# Mutating a minibinder against aminoglycoside phosphotransferase

The target is aminoglycoside phosphotransferase from Mycobacteriaceae.

Target sequence: MSTTQRISIDDDVAVLTEQLRALRELGRRAQVDDEDIYDLSIRWGTALAGRLRRLVYYHDRGLLGEDAERRFAAVCEELRGVTELVERFGLARPQLPI

Starting binder: MSDRRELIRIVIEWLRRRPDGLDKRILGRRIFAILRGVGSVLSEKKIKRFIATIIDVFEAPRTYEDKAEAEEALRELLDTVYNAHAKYLERRRR

Here is the predicted structure of the unmutated complex.
Amino acid sequence: MSTTQRISIDDDVAVLTEQLRALRELGRRAQVDDEDIYDLSIRWGTALAGRLRRLVYYHDRGLLGEDAERRFAAVCEELRGVTELVERFGLARPQLPI
Amino acid sequence: MSDRRELIRIVIEWLRRRPDGLDKRILGRRIFAILRGVGSVLSEKKIKRFIATIIDVFEAPRTYEDKAEAEEALRELLDTVYNAHAKYLERRRR
Repeated sequence: MSTTQRISIDDDVAVLTEQLRALRELGRRAQVDDEDIYDLSIRWGTALAGRLRRLVYYHDRGLLGEDAERRFAAVCEELRGVTELVERFGLARPQLPI
Repeated sequence: MSDRRELIRIVIEWLRRRPDGLDKRILGRRIFAILRGVGSVLSEKKIKRFIATIIDVFEAPRTYEDKAEAEEALRELLDTVYNAHAKYLERRRR
């Protein structure tokens, strides 16, 4: 992570990582009620609309530094890795580059 | 439902700060419909989380230099909340 960059992605990555953790936790439960799915749907979709969209916006414009690009790529791989859970719970699908 | 009415007021005030060229009436109708649906089934904790969620999207770091991109993010957020609420109601009717 660069301390001199105009753009910090620390908060974006933290929010997305927490939603990934929450999604995996929900996927391991034997019983999942509708309110849990609803709560996650809001948090998940918000993280995509606000944080992921912001990272993609900067990625597309070449505004991320080398370390930020590596961290962004890692988050994208994690998001691809939960496709089955996203579909199972009817969550918004991530819009990822490539 | 004082909490729901306050939520609607907050979101409407947010809309009034949107840049020119945005169809505020269409977005306002979507937000209003979502807030009415959300308020009918949500606890106070969930309503507060929803307000924080909207604030996070629109008060997040000033990294959106393109106003049109910020408006698209708003549309995506509102559609997400609407769809989540619609699915919640559908599941409860089964």

All structures here are computed, so every effect on binding is a prediction rather than a measurement.

## A84→Y and R92→W

Q: What do two aromatic mutations, A84→Y and R92→W, do in the binder's fourth helix?

A: The mutant ranks lower, leaving the starting design as the incumbent, the best so far and the base for further mutations. A84 sits against target Y38 and I42, where tyrosine may not fit, while R92 only grazes target D34. The mutant cannot be placed reliably, so crowding is a guess.

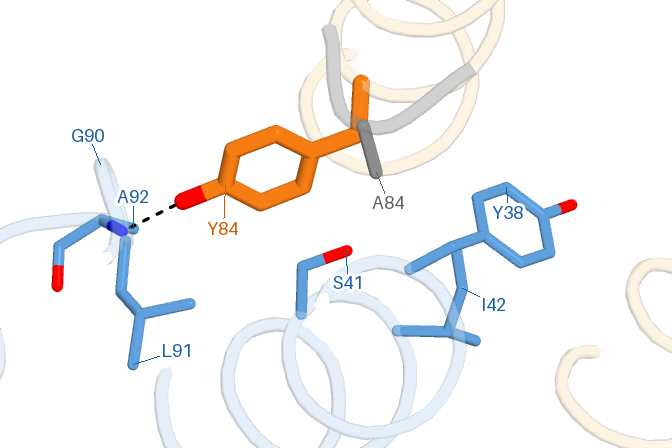
A84→Y near target Y38, S41 and I42, with the old side chain gray, the new one orange and target residues blue. In every panel, a dashed line is a polar contact in that particular model; some don't hold up in repeat predictions, and the text doesn't count them.

## R49→N and A73→K

Q: How do R49→N in helix 3 and A73→K in helix 4 fare?

A: The predicted effect is negative. Asparagine cannot keep R49's salt bridge to target D39, and lysine brings positive charge near target R53. Either could hurt, but the mutant's position is uncertain.

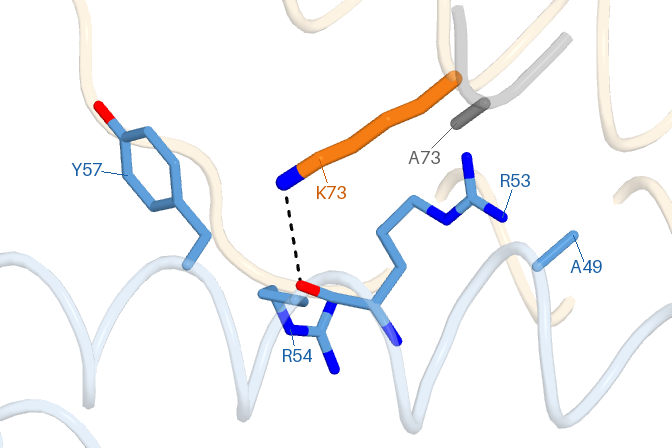
A73→K beside target A49 and R53.

## E69→D and K87→I

Q: What if helix 4 takes E69→D and K87→I?

A: This pair ranks lower and yields no dependable model. The shorter aspartate may miss E69's salt bridge to target R53, and isoleucine cannot reproduce K87's hydrogen bond to the backbone of target G90.

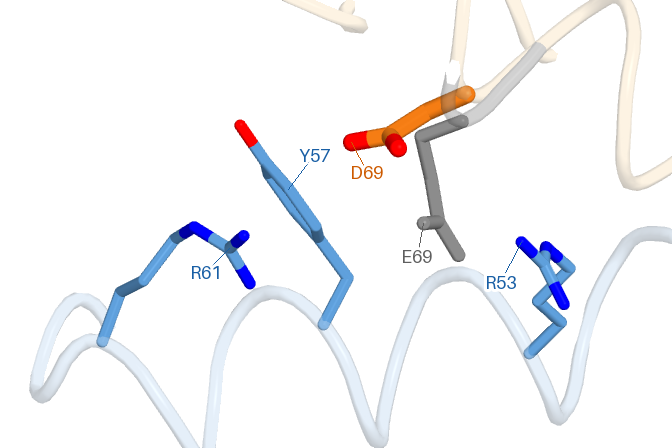
E69→D with target R53, Y57 and R61.

## L42→Y, E69→H and H85→Y

Q: What comes of combining L42→Y, E69→H and H85→Y?

A: The mutant ranks lower, with its placement unresolved. Binder L42, in a loop, and H85 both touch target Y38, which larger rings might crowd. Histidine also removes the negative charge paired with target R53.

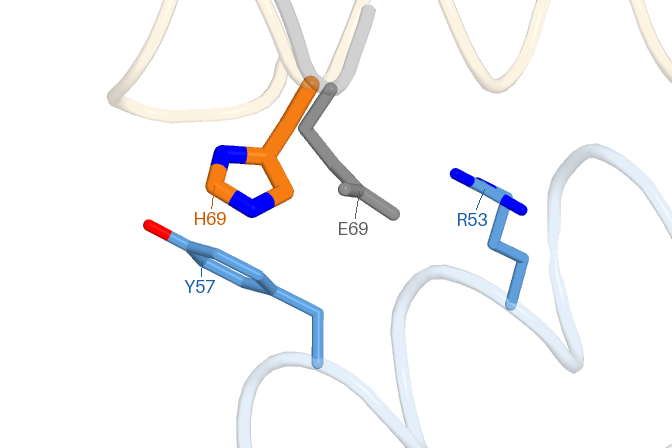
E69→H near target R53 and Y57.

## Y64→I and E65→P

Q: How does the loop between helices 3 and 4 respond to Y64→I and E65→P?

A: The predicted effect is positive, and the mutant becomes the incumbent. Isoleucine keeps tyrosine's contact with target R54 and adds R53. Where glutamate brushed target Y57, proline rests against Y57 and Y58. Its ring plausibly suits these aromatics and stiffens the loop, though neither mutation is tested alone.

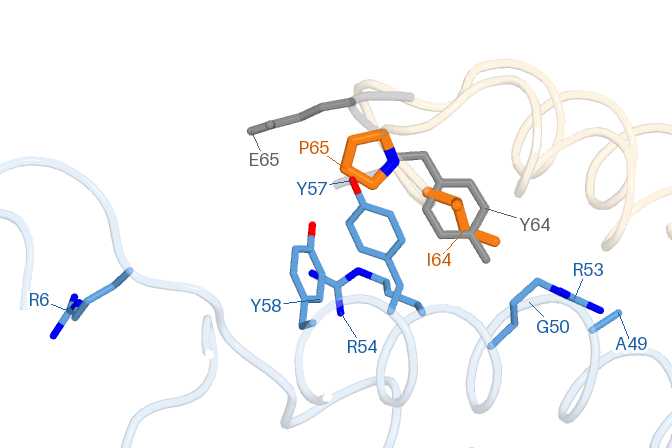
Y64→I and E65→P with target R53, R54, Y57 and Y58.

## P65→I, A73→R and R92→H

Q: Where do P65→I, A73→R and R92→H leave the design?

A: It ranks far lower, without a trustworthy pose. The proline against target Y57 and Y58 is gone, while R92 had little contact to lose. Arginine at 73, like lysine earlier, may crowd or repel target R53.

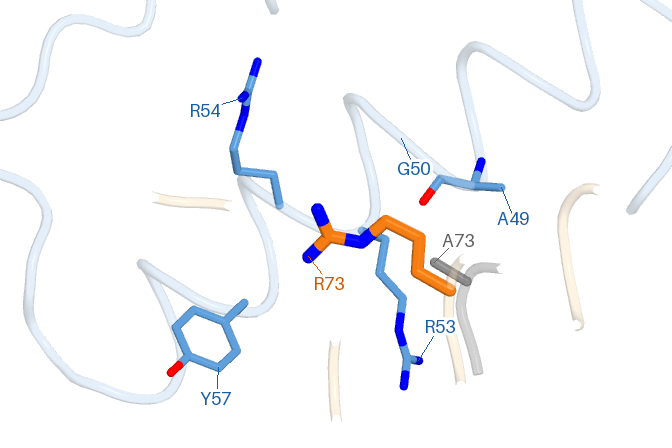
A73→R near target A49, R53 and R54.

## T53→S, P61→I and A84→S

Q: What follows from T53→S and P61→I in helix 3, plus A84→S?

A: The mutant ranks higher, and all three carry forward. S84 hydrogen-bonds to target S41 while touching Y38 and I42. Binder position 53 loses its contact with target T46, but I61 reaches target G50, where proline had no steady partner. Binder V57 also gains target T46 and G50, and binder A60 gains target R51, suggesting that helix 3 settles differently.

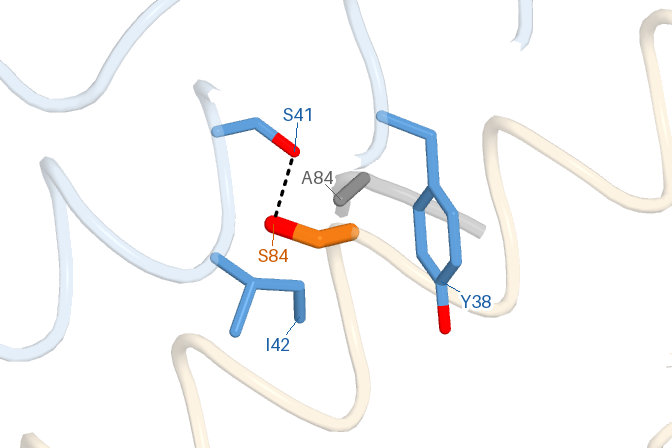
A84→S with target Y38, S41 and I42.

## K46→S, D66→F and R91→Y

Q: What happens when K46→S, D66→F and R91→Y remove charged side chains?

A: The predicted effect is strongly negative. The incumbent's K46 forms salt bridges with target E35 and D39, its R91 pairs with target D34, and its D66 touches target Y57. Losing the bridges is a likely cause, though no reliable complex emerges.

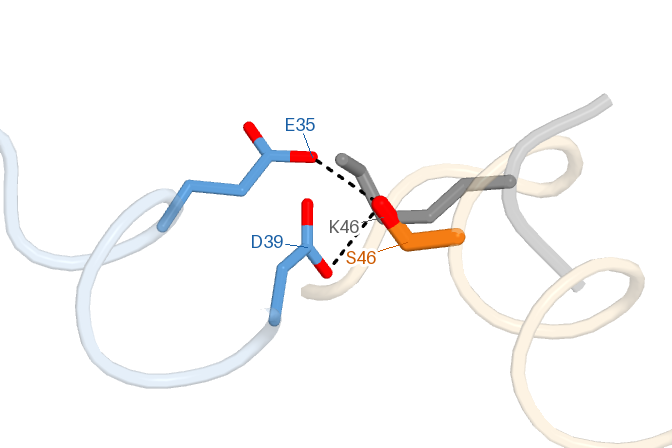
K46→S beside target E35 and D39.

## E59→K and R92→K

Q: Do E59→K in helix 3 and R92→K in helix 4 matter?

A: The mutant ranks far higher and takes over as incumbent. Position 59 has no steady target contact before or after, and K92 merely skims target D34. Elsewhere, binder V38, V41 and L42 gain contacts with target I42, Y38 and D39, respectively. The mutated residues' own contacts do not explain so large a gain.

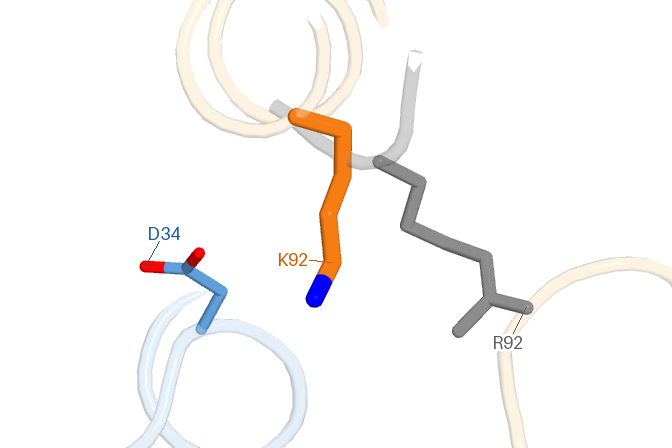
R92→K near target D34.

## E72→Q, V81→S and Y88→F

Q: How does helix 4 take E72→Q, V81→S and Y88→F?

A: The result ranks lower. Position 72 loosens against target R53, and position 81 loses a faint contact with target T46. F88 retains target D34 and Y38 and adds E35, but binder V38 and V41 lose their recently gained packing, which may outweigh that.

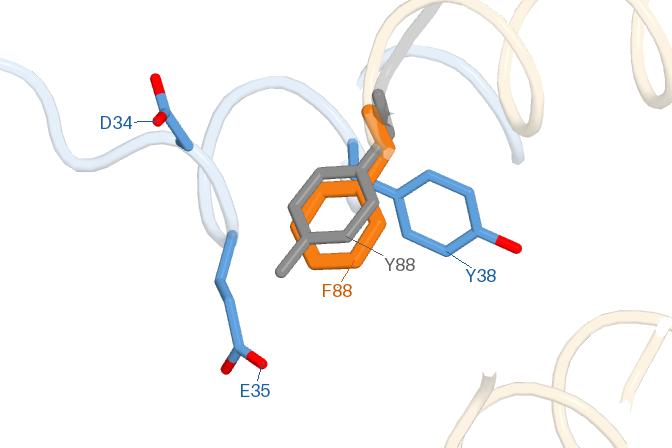
Y88→F with target D34, E35 and Y38.

## D56→Q, H85→L and R91→Y

Q: What is the effect of D56→Q, H85→L and R91→Y?

A: The mutant ranks far lower. Q56 trades a salt bridge to target R51 for hydrogen bonds, and L85 touches target Y38 without histidine's hydrogen bond. Y91 loses the bridge to target D34 and the packing against I37. Both mutants carrying R91→Y fall steeply, implicating it without isolating it.

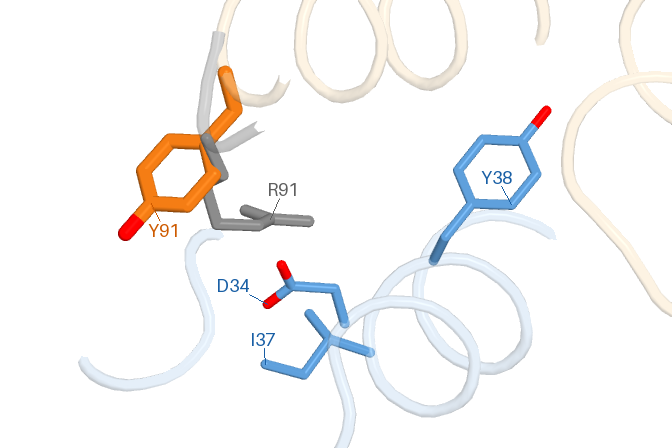
R91→Y near target D34, I37 and Y38.

## K46→R and D66→V

Q: How do K46→R and the loop mutation D66→V compare with the incumbent?

A: Their predicted effect is negative. Arginine bridges target E35 and D39, where lysine now bridges E35 and D36, and valine gives up D66's contact with target Y57. Binder V38, V41 and L42 also lose contacts, perhaps because arginine shifts the local fit.

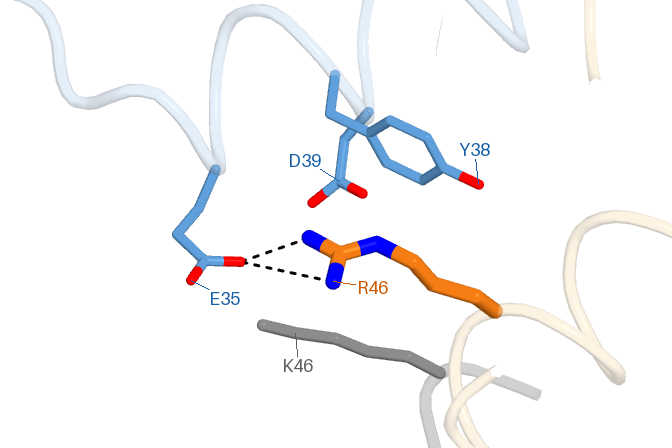
K46→R with target E35, Y38 and D39, the old binder overlaid on the new pose.

## F50→T and V57→A

Q: What does shrinking helix 3 side chains through F50→T and V57→A do?

A: The mutant ranks higher and is the new incumbent. Threonine preserves phenylalanine's contact with target I42 and adds a hydrogen bond to D39, which seems to suit this partly polar patch. A57 keeps target T46 but releases G50. Binder R49 and S53 now lie against target R43, so smaller residues may let the helix sit closer.

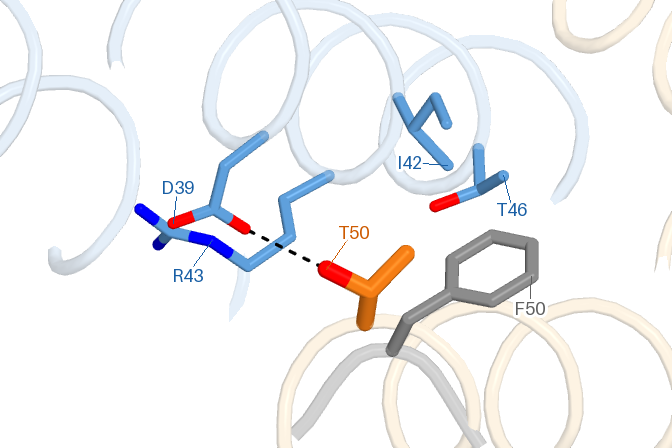
F50→T among target D39, I42, R43 and T46.

## K46→Q, K48→R and R62→E

Q: What about K46→Q, K48→R and R62→E, all in helix 3?

A: Together they rank lower. Neutral glutamine still touches target E35 but forfeits the salt bridges to E35 and D36, and binder S43 loses its backbone hydrogen bond to target E35. Positions 48 and 62 have no steady target contact either way, making K46→Q the likeliest cause.

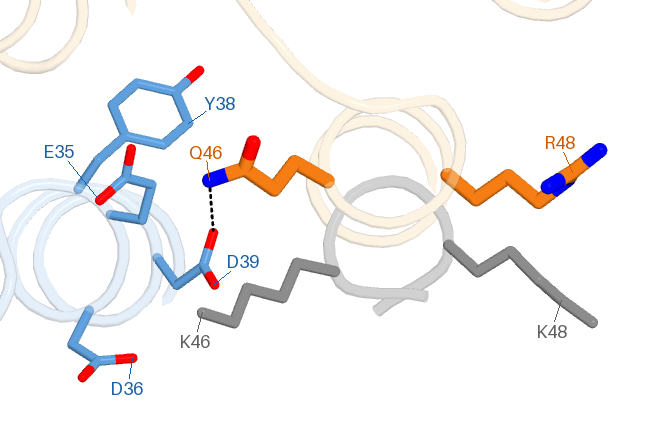
K46→Q and K48→R with target E35, D36 and D39.

## L42→M and T80→L

Q: How does the binder respond to L42→M and T80→L?

A: The predicted effect is negative. Methionine keeps target Y38 and D39 but loses E35. Leucine meets target G45 as threonine did, while contact with target A49 passes from binder E76 to L77. These modest shifts offer no clear explanation.

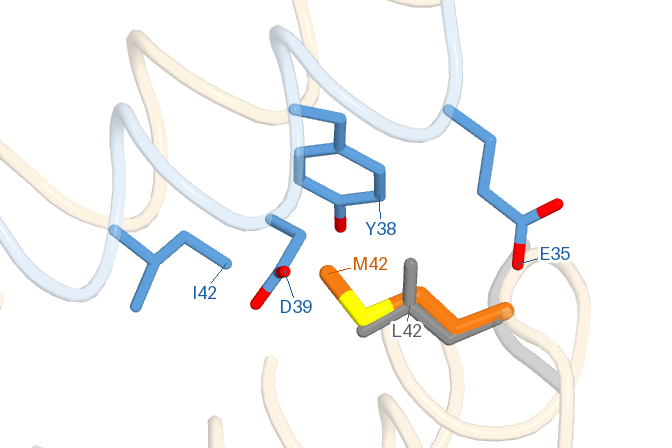
L42→M near target E35, Y38 and D39.

## K46→R and A60→W

Q: What happens when K46→R is paired with A60→W?

A: This mutant ranks far lower. Tryptophan adds target R54 to alanine's contacts with G50 and R51. However, arginine bridges target D39 instead of E35 and D36, and binder V41 and L42 lose packing. Similar losses accompany the earlier K46→R, suggesting that positive charge alone is insufficient here.

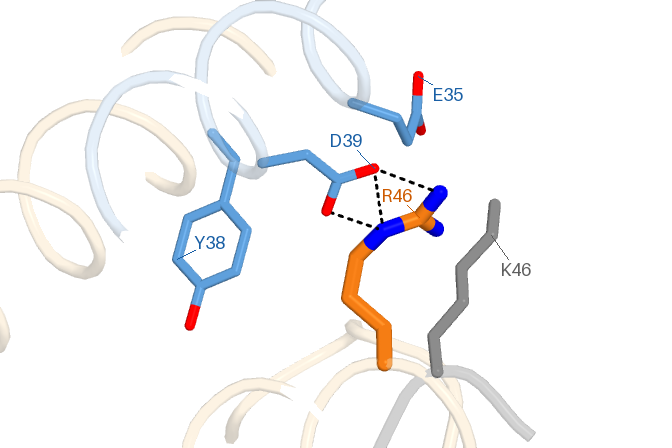
K46→R near target E35, Y38 and D39, with the old binder superimposed on the new pose.

## E69→V and D79→N

Q: What does neutralizing helix 4 acids with E69→V and D79→N do?

A: The mutant ranks lower. Valine retains contact with target Y57 but loses E69's salt bridge, now made to target R61. That probably accounts for the drop, since neither residue at 79 steadily touches the target.

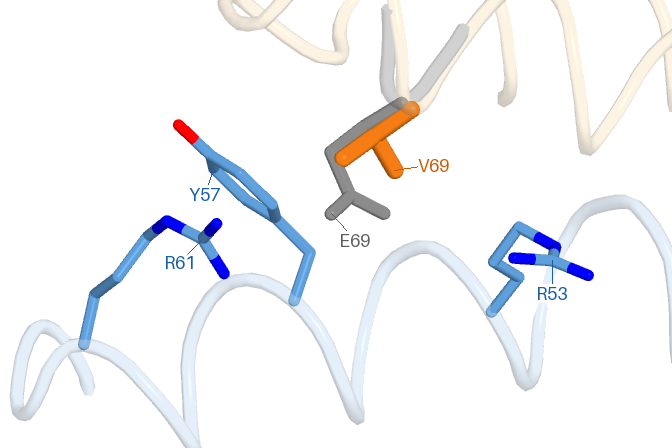
E69→V with target R53, Y57 and R61.

## The resulting design

The best design ranks far higher than the start and has a confidently predicted interface. It carries F50→T, T53→S, V57→A, E59→K, P61→I, Y64→I, E65→P, A84→S and R92→K.

Final sequence: MSDRRELIRIVIEWLRRRPDGLDKRILGRRIFAILRGVGSVLSEKKIKRTIASIIDAFKAIRTIPDKAEAEEALRELLDTVYNSHAKYLERKRR

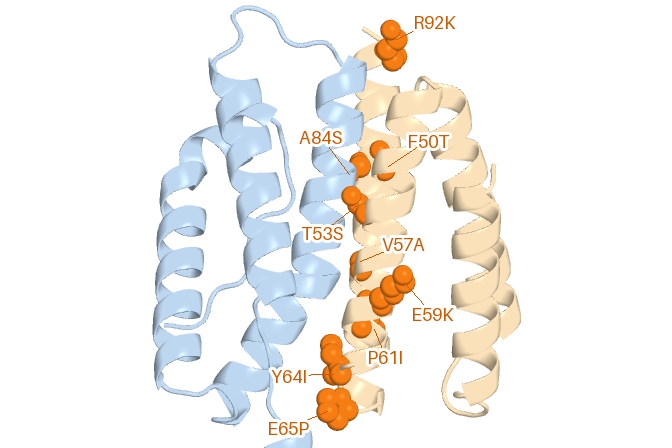
The final complex, with the target pale blue, the binder pale orange and side chains that differ from the start as orange spheres.

## What this target wants

The predictions favor matched charges along binder helices 3 and 4. Lysine at 46 and arginines at 49 and 91 meet the target's acidic D34, E35, D36 and D39. Acids at binder 56, 69 and 76 meet target R51, R61 and R53.

Between these patches, the models favor small hydrogen-bonding residues at 50 and 84, with binder L42, H85 and Y88 around target Y38. Binder I64, P65 and D66 fit against target Y57.

Because the mutations come in groups, individual preferences remain inferences. Still, the predictions argue against neutralizing salt bridges, replacing K46 even with arginine, putting positive charge at 73, or placing large aromatics at 60 and 84.